Researcher: This site on 7,8-dihydroneopterin aldolase mixes prolines, leucines and aromatic rings with charges of both signs. How can a small helical binder cover the greasy parts while accommodating the polar ones?

The target sequence is MENYDVIRITNLSTNCIIGVLPHERTYPQRLVIGLELMCDFTVAGSSDDLADTVDYGALSQAAVAIAQKSECKLLERLATLLANHCLSYRGVKAVVVQLEKPDALPDGAVASVVMKRGGF

The starting binder, 72 residues long, is SRRIIEAREREARATVAGYSPAERRRYIGILEMVLRNLHRAEANPEGYSEEEREWIRQYIKFLEEVLAELQQ

Predicted structure:
């Protein structure tokens, strides 16, 4: 594991079309997004300047918009889109994307994927 | 956006129309299990916002309609 500083975004929730089942193609369901952005805080920790860090607010809003527009069948596909988005930010060296479908499985089970991309 | 919704509905109905009797039975079972989970969540509201609770109620209603169509 590389020695990174981490920006962690948890419980980023939205409703979107995701899944392969017929009802999943026509009705939005809850999706919970978790992101870990692997960064280096050396400059920002010294400068206290927003320009020297990742704008995780804008990144998060865009991640939700991607989920809402994508209509992916697979969580793996959506995780790929989100990982690519996160890696497009200068300063994000690697990312962990976690996606959960809290309502998709019976008896309290939660379907989720975890994807790692970038310089791990 | 109404065009996109209608296209999704056509695709979903085509998929279901192609199910064998066994596939249909399995899908009905899946829907019944998801509905049980949603009803359990509805009955135990701790940890859910009012917005989330309203979404659960609407999703239950939608899935009940899907299930009713499958069982005709």
């Amino acid at each position: 594991m590389e020695n990174y500083d981490v920006i962690r975004i948890t419980n980023l929730s939205t409703n979107c079309i995701i899944g392969v089942l017929p009802h999943e193609r026509t009705y939005p369901q809850r999706l919970v997004i978790g992101l870990e952005l692997m960064c280096d805080f050396t400059v920002a920790g010294s400068s206290d300047d927003l320009a020297d860090t990742v704008d995780y607010g804008a990144l998060s809003q865009a991640a939700v918009a991607i989920a809402q527009k994508s209509e992916c069948k697979l969580l793996e596909r959506l995780a790929t889109l989100l990982a690519n988005h996160c890696l497009s930010y200068r300063g994000v060296k690697a990312v962990v994307v976690q996606l959960e479908k809290p309502d998709a499985l019976p008896d309290g089970a939660v379907a989720s994927v975890v994807m790692k991309r970038g310089g791990f | 956006s109404r065009r996109i919704i209608e296209a999704r509905e056509r695709e979903a109905r085509a998929t279901v129309a192609g199910y064998s009797p066994a596939e249909r039975r399995r899908y009905i079972g899946i829907l019944e299990m998801v509905l049980r989970n949603l009803h359990r969540a509805e009955a135990n509201p701790e940890g859910y916002s009012e917005e989330e609770r309203e979404w659960i109620r609407q999703y239950i209603k939608f899935l009940e309609e899907v299930l009713a169509e499958l069982q005709q």

Modeller: Its three helices lie against the target's L21 to R30 stretch and D103 to D107 loop. Every structure and binding effect here is computed, not measured.

Researcher: Take the binder swap M33D, in helix 2. The methionine rests on target P106.

Modeller: Predicted affinity barely moves. Aspartate still touches P106, so a long greasy chain seems unnecessary there.

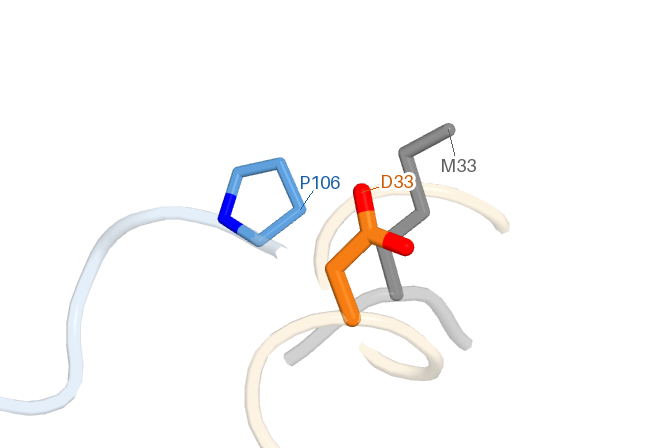
M33D beside target P106, with the old side chain gray, the new one orange and target residues blue. The close-ups each come from a single predicted structure, whose polar contacts are dashed; the text goes by what most predictions agree on, which may be fewer bonds.

Researcher: What about E9L, in helix 1, where the glutamate grazes target T26?

Modeller: It is expected to make little difference. Leucine packs against T26, but binder Y59 loses target H23, perhaps offsetting that.

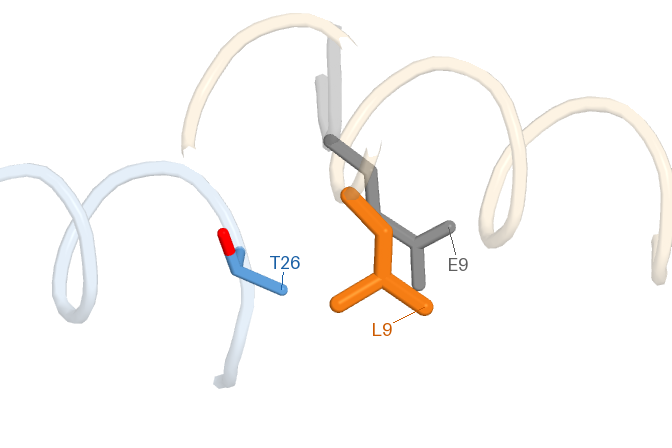
E9L with target T26.

Researcher: And Y27T, in helix 2? That binder tyrosine touches target L21, P22 and H23, and hydrogen-bonds to H23.

Modeller: Predicted affinity holds steady, although threonine makes no lasting contact. Binder R2 gains a hydrogen bond to the target's own Y27, which might compensate.

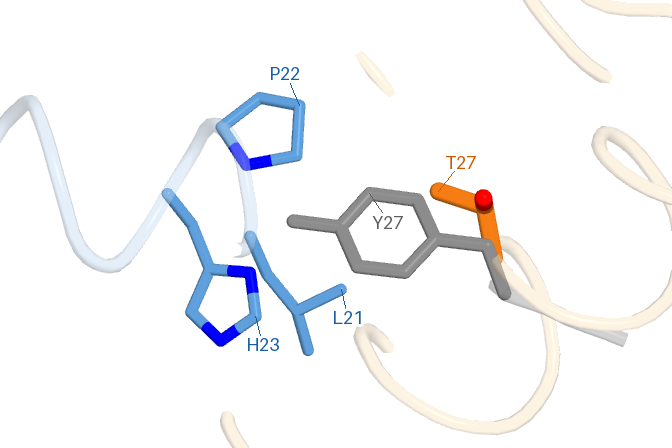
Y27T with target L21, P22 and H23.

Researcher: Consider R8Q, V16I, L31P and Y48F together. On the target, R8 touches T26 and pairs with E71, V16 meets P22, L31 meets H23, and Y48 meets R30.

Modeller: This candidate is predicted to weaken binding, and its placement is uncertain. Proline could disrupt helix 2, but no swap can be singled out.

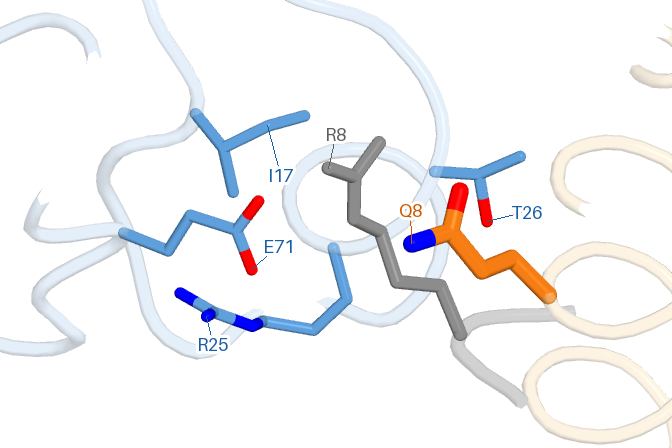
R8Q with target I17, R25, T26 and E71.

Researcher: How about I4R, A12R, W55N and Y59R? I4 has no stable contact and A12 touches target P22. In helix 3, W55 covers target N15, P28 and R30, and Y59 covers H23 and Y27.

Modeller: Predicted affinity stays level. Binder R4 and R59 form salt bridges with target E71 and D103, while N55 keeps only N15. New charge pairs may balance lost aromatic packing.

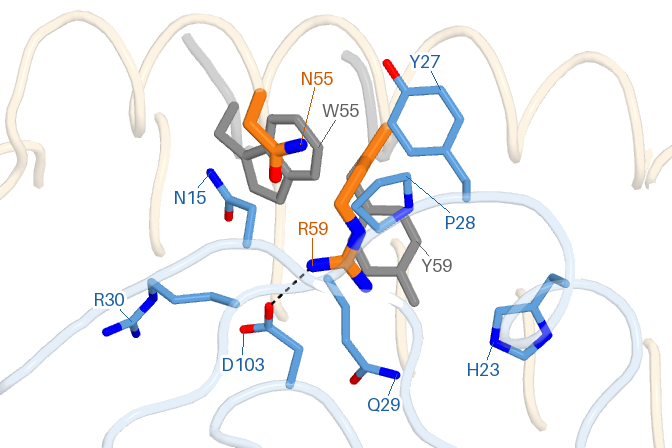
Y59R and W55N with target N15, H23, Y27, P28, Q29, R30 and D103.

Researcher: What does I5F do? This helix 1 isoleucine has no regular contact with the target.

Modeller: Predicted affinity rises, and this becomes the running best. Phenylalanine packs against target T26 and Y27, probably because its ring reaches surface that isoleucine could not.

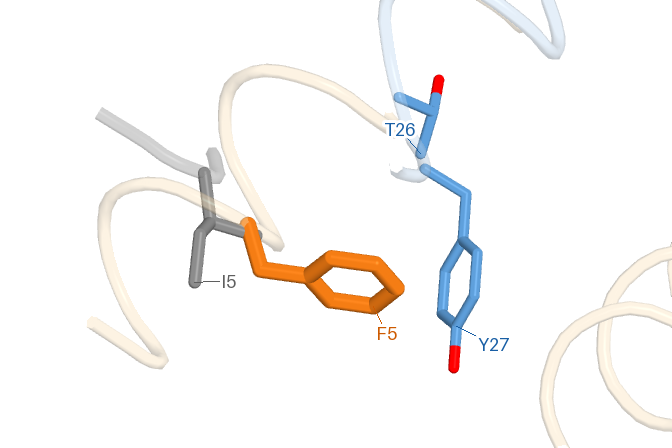
I5F with target T26 and Y27.

Researcher: Take E52M, in helix 3. The glutamate now hydrogen-bonds to target S13.

Modeller: Predicted binding is much the same. Methionine lies against target N15 and R30 while binder W55 loses R30, apparently an even trade.

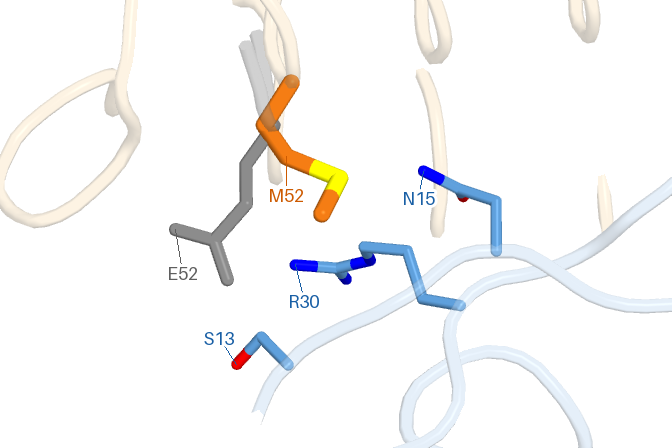
E52M with target S13, N15 and R30.

Researcher: And L38D, in helix 2, where leucine sits against target D103?

Modeller: It is predicted to stabilize the complex and joins I5F in the running best. The aspartate has no steady partner, so its contacts don't explain this. A shifted fit may contribute, as binder E9 gains target Y27 and binder I30 gains L21.

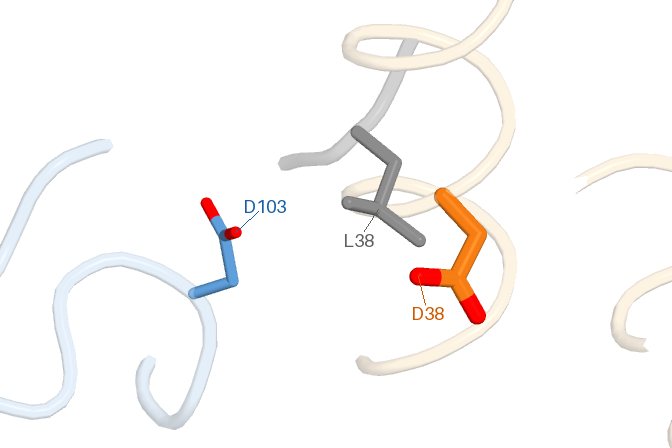
L38D with target D103.

Researcher: What about R36L, also in helix 2? The arginine has no lasting target contact.

Modeller: It is expected neither to help nor to hurt. Leucine finds no partner either, suggesting this position lies outside the interface.

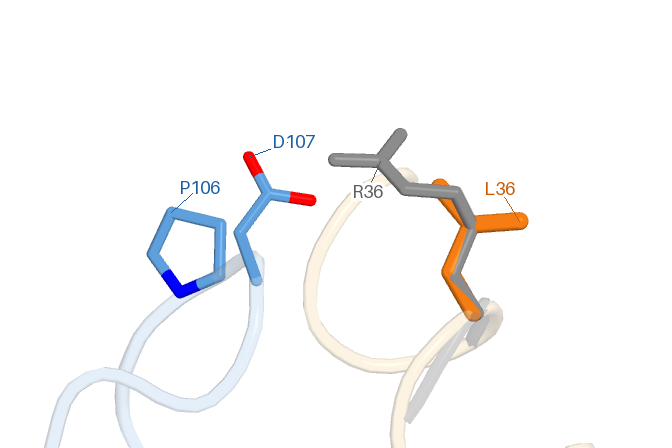
R36L with target P106 and D107.

Researcher: Then A12L, in helix 1? Alanine touches target P22.

Modeller: Predicted affinity hardly changes. Leucine also reaches target H23 and T26, but binder T15 and Y19 lose P22, so the bulk may just displace other contacts.

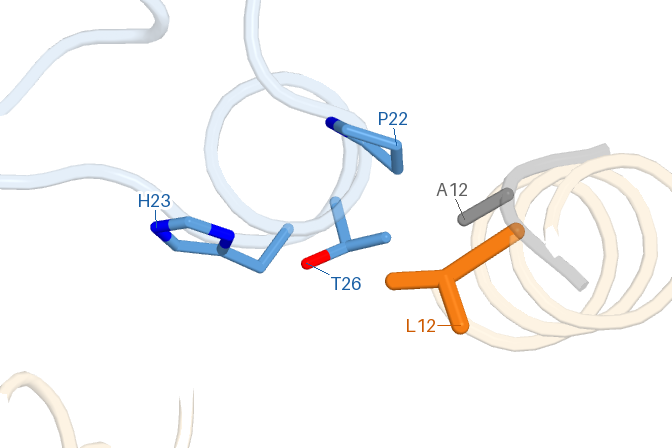
A12L with target P22, H23 and T26.

Researcher: Consider L63H, in helix 3. The leucine presses against target H23.

Modeller: Predicted affinity falls sharply. Histidine still touches H23, but binder Y59 loses a hydrogen bond to that residue's backbone. A rigid polar ring probably fits this spot less well than leucine.

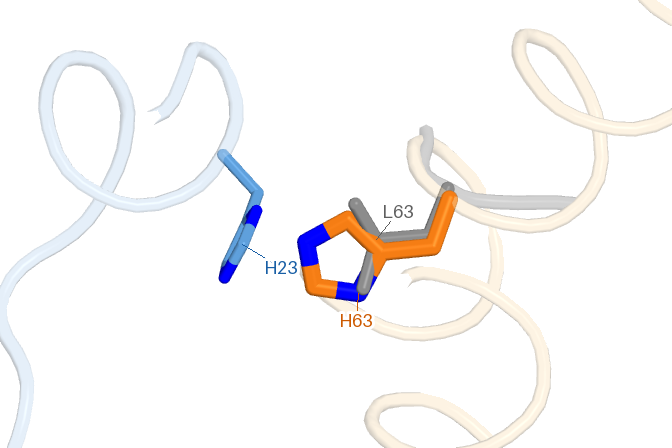
L63H with target H23.

Researcher: How about E9A, A12G, W55N and Q58K? E9 and Q58 touch target Y27, E9 with a hydrogen bond. A12 meets target P22, and W55 covers N15, Y27 and P28.

Modeller: Together they are predicted to strengthen binding, and all enter the running best. The new residues touch the target lightly at most. However, binder F5 regains target T26, R8's backbone hydrogen-bonds to T26, and V34 moves from H23 to D103. Smaller side chains may let the helices settle closer, though no single swap earns the credit.

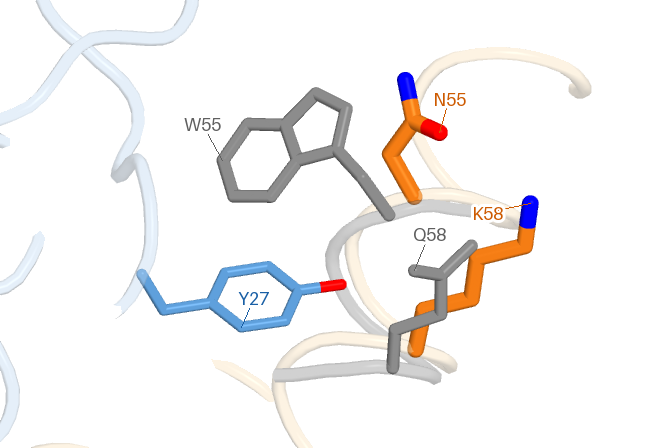
W55N and Q58K with target Y27, the old binder laid onto the new pose.

Researcher: Take F5Y, R8W, A9S and D38Q. F5 covers target T26 and Y27, R8 holds T26 and E71, and A9 grazes T26. D38, near target D103, now forms a salt bridge with R30.

Modeller: Predicted affinity decreases steeply. Binder Y5 and S9 have no steady contact, W8 lies on target P22 and H23, and Q38 hydrogen-bonds to D103. Losing the salt bridges and F5's packing could all contribute.

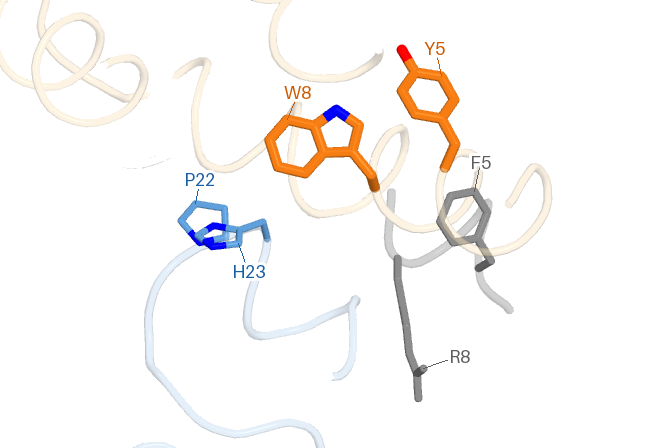
R8W and F5Y with target P22 and H23, the old binder laid onto the new pose.

Researcher: And M33F? The methionine now spans target A104, L105 and P106.

Modeller: No real change in affinity is predicted. Phenylalanine covers the same residues. Since aspartate was also tolerated earlier, this position seems undemanding.

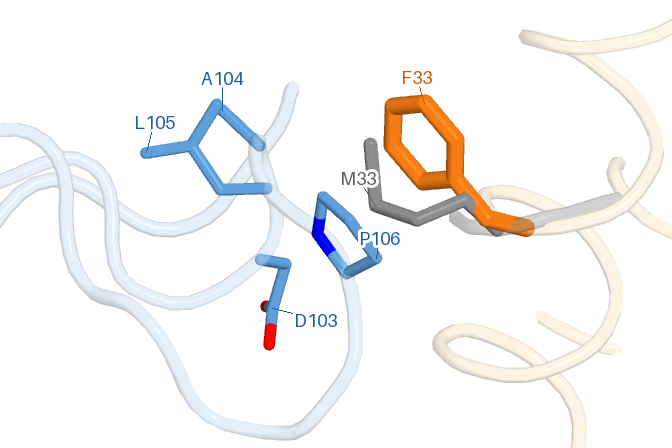
M33F with target D103, A104, L105 and P106.

Researcher: What about Y19I, Y27M, I56N and K58F? Loop residue Y19 touches target P22, and binder Y27 holds P22 and H23. I56 meets target R30, and K58 brushes target Y27.

Modeller: This is expected to hurt badly, with no reliable placement to read contacts from. Removing both tyrosines beside P22 may matter, but so may the other swaps.

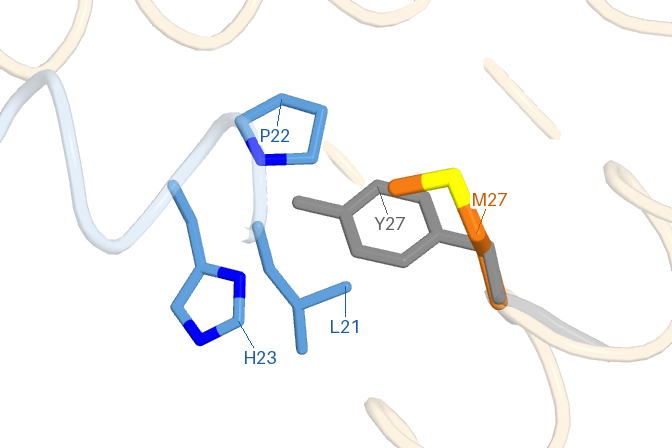
Y27M with target L21, P22 and H23, the variant laid onto the earlier design's pose.

Researcher: Consider R8N, D38A, A41L and Y48L. R8 holds target T26 and E71. Around target R30, D38 forms a salt bridge, A41 makes light contact, and loop residue Y48 packs and hydrogen-bonds.

Modeller: The candidate is predicted to destabilize the complex greatly. Binder N8 keeps T26 and adds R25 but loses E71. A38 has no steady partner, and both leucines only skim R30. Stripping polar partners from those charged target residues is a plausible cause.

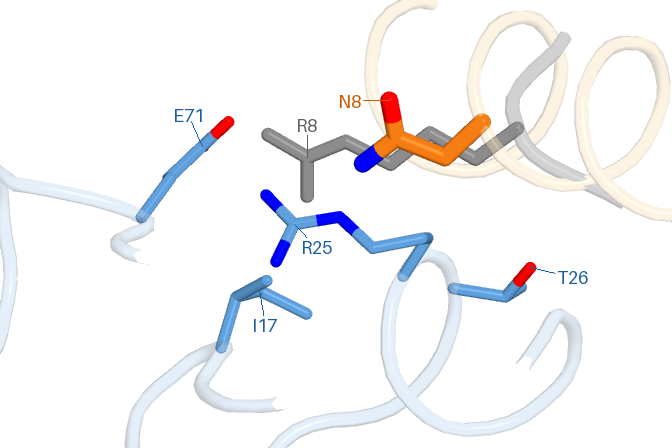
R8N with target I17, R25, T26 and E71.

Researcher: What does L31Y do? This helix 2 leucine packs against target H23.

Modeller: Predicted affinity falls a long way. The new tyrosine hydrogen-bonds to H23, while binder Y27 loses its own bonds there and its contact with P22. Because Y27T was tolerated earlier, crowding by the larger ring seems likelier than those losses alone.

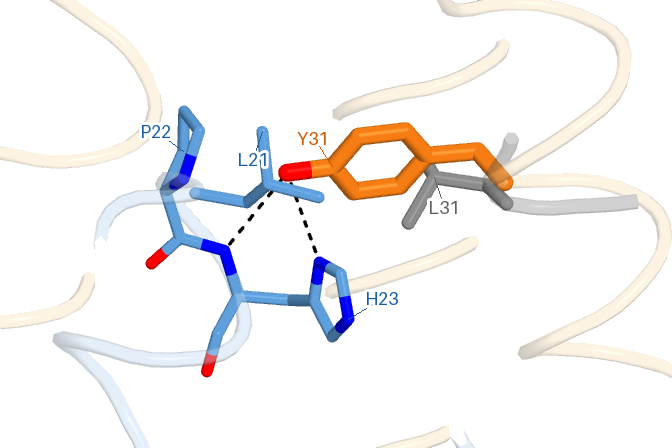
L31Y with target L21, P22 and H23.

Researcher: And A9S, L31T, F62I and L63H? A9 grazes target T26. L31, F62 and L63 surround target H23, with F62 also touching T26 and Y27.

Modeller: They are predicted to weaken binding severely, and no trustworthy pose emerges. L63H did comparable damage alone, so it may be enough to explain this.

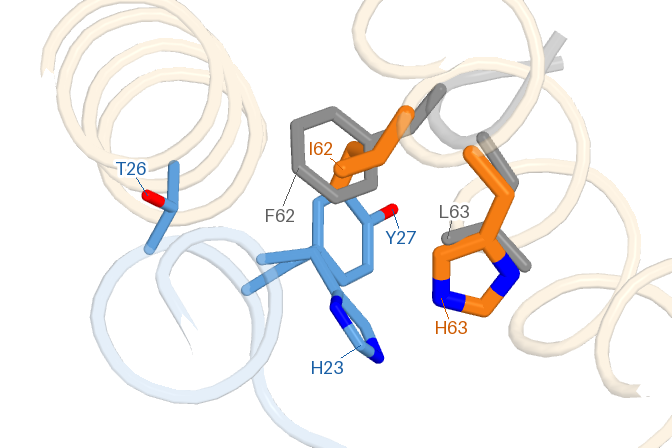
F62I and L63H with target H23, T26 and Y27, the variant laid onto the earlier design's pose.

Researcher: Which design comes out best overall?

Modeller: The one carrying I5F, E9A, A12G, L38D, W55N and Q58K. Its predicted affinity is far above the start's, and its interface is modelled with confidence.

Its sequence is SRRIFEARAREGRATVAGYSPAERRRYIGILEMVLRNDHRAEANPEGYSEEERENIRKYIKFLEEVLAELQQ

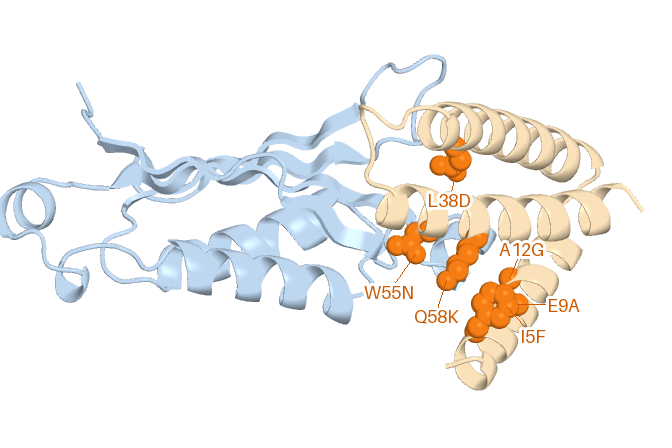
The final complex, with the target pale blue, the binder pale orange and side chains that differ from the start as orange spheres.

Researcher: So what does this target want from a binder?

Modeller: The predictions favor nonpolar packing around target H23, with leucines at binder positions 31 and 63, and phenylalanine at 5 against target T26 and Y27. Single swaps support those choices, as they do aspartate at 38, which ends up paired with target R30.

Less certain, because they changed only in groups, are the binder's aromatic F62 beside target H23, positively charged R8 beside E71, hydrogen-bonding Y48 beside R30, and small residues at 9, 12 and 55. Binder positions 33, 36 and 52 look tolerant.

The predictions argue against tyrosine at 31, histidine at 63, and removing the partners of target E71 and R30 together. They favor keeping the leucines that flank H23 over adding polar rings there, even ones that form new hydrogen bonds.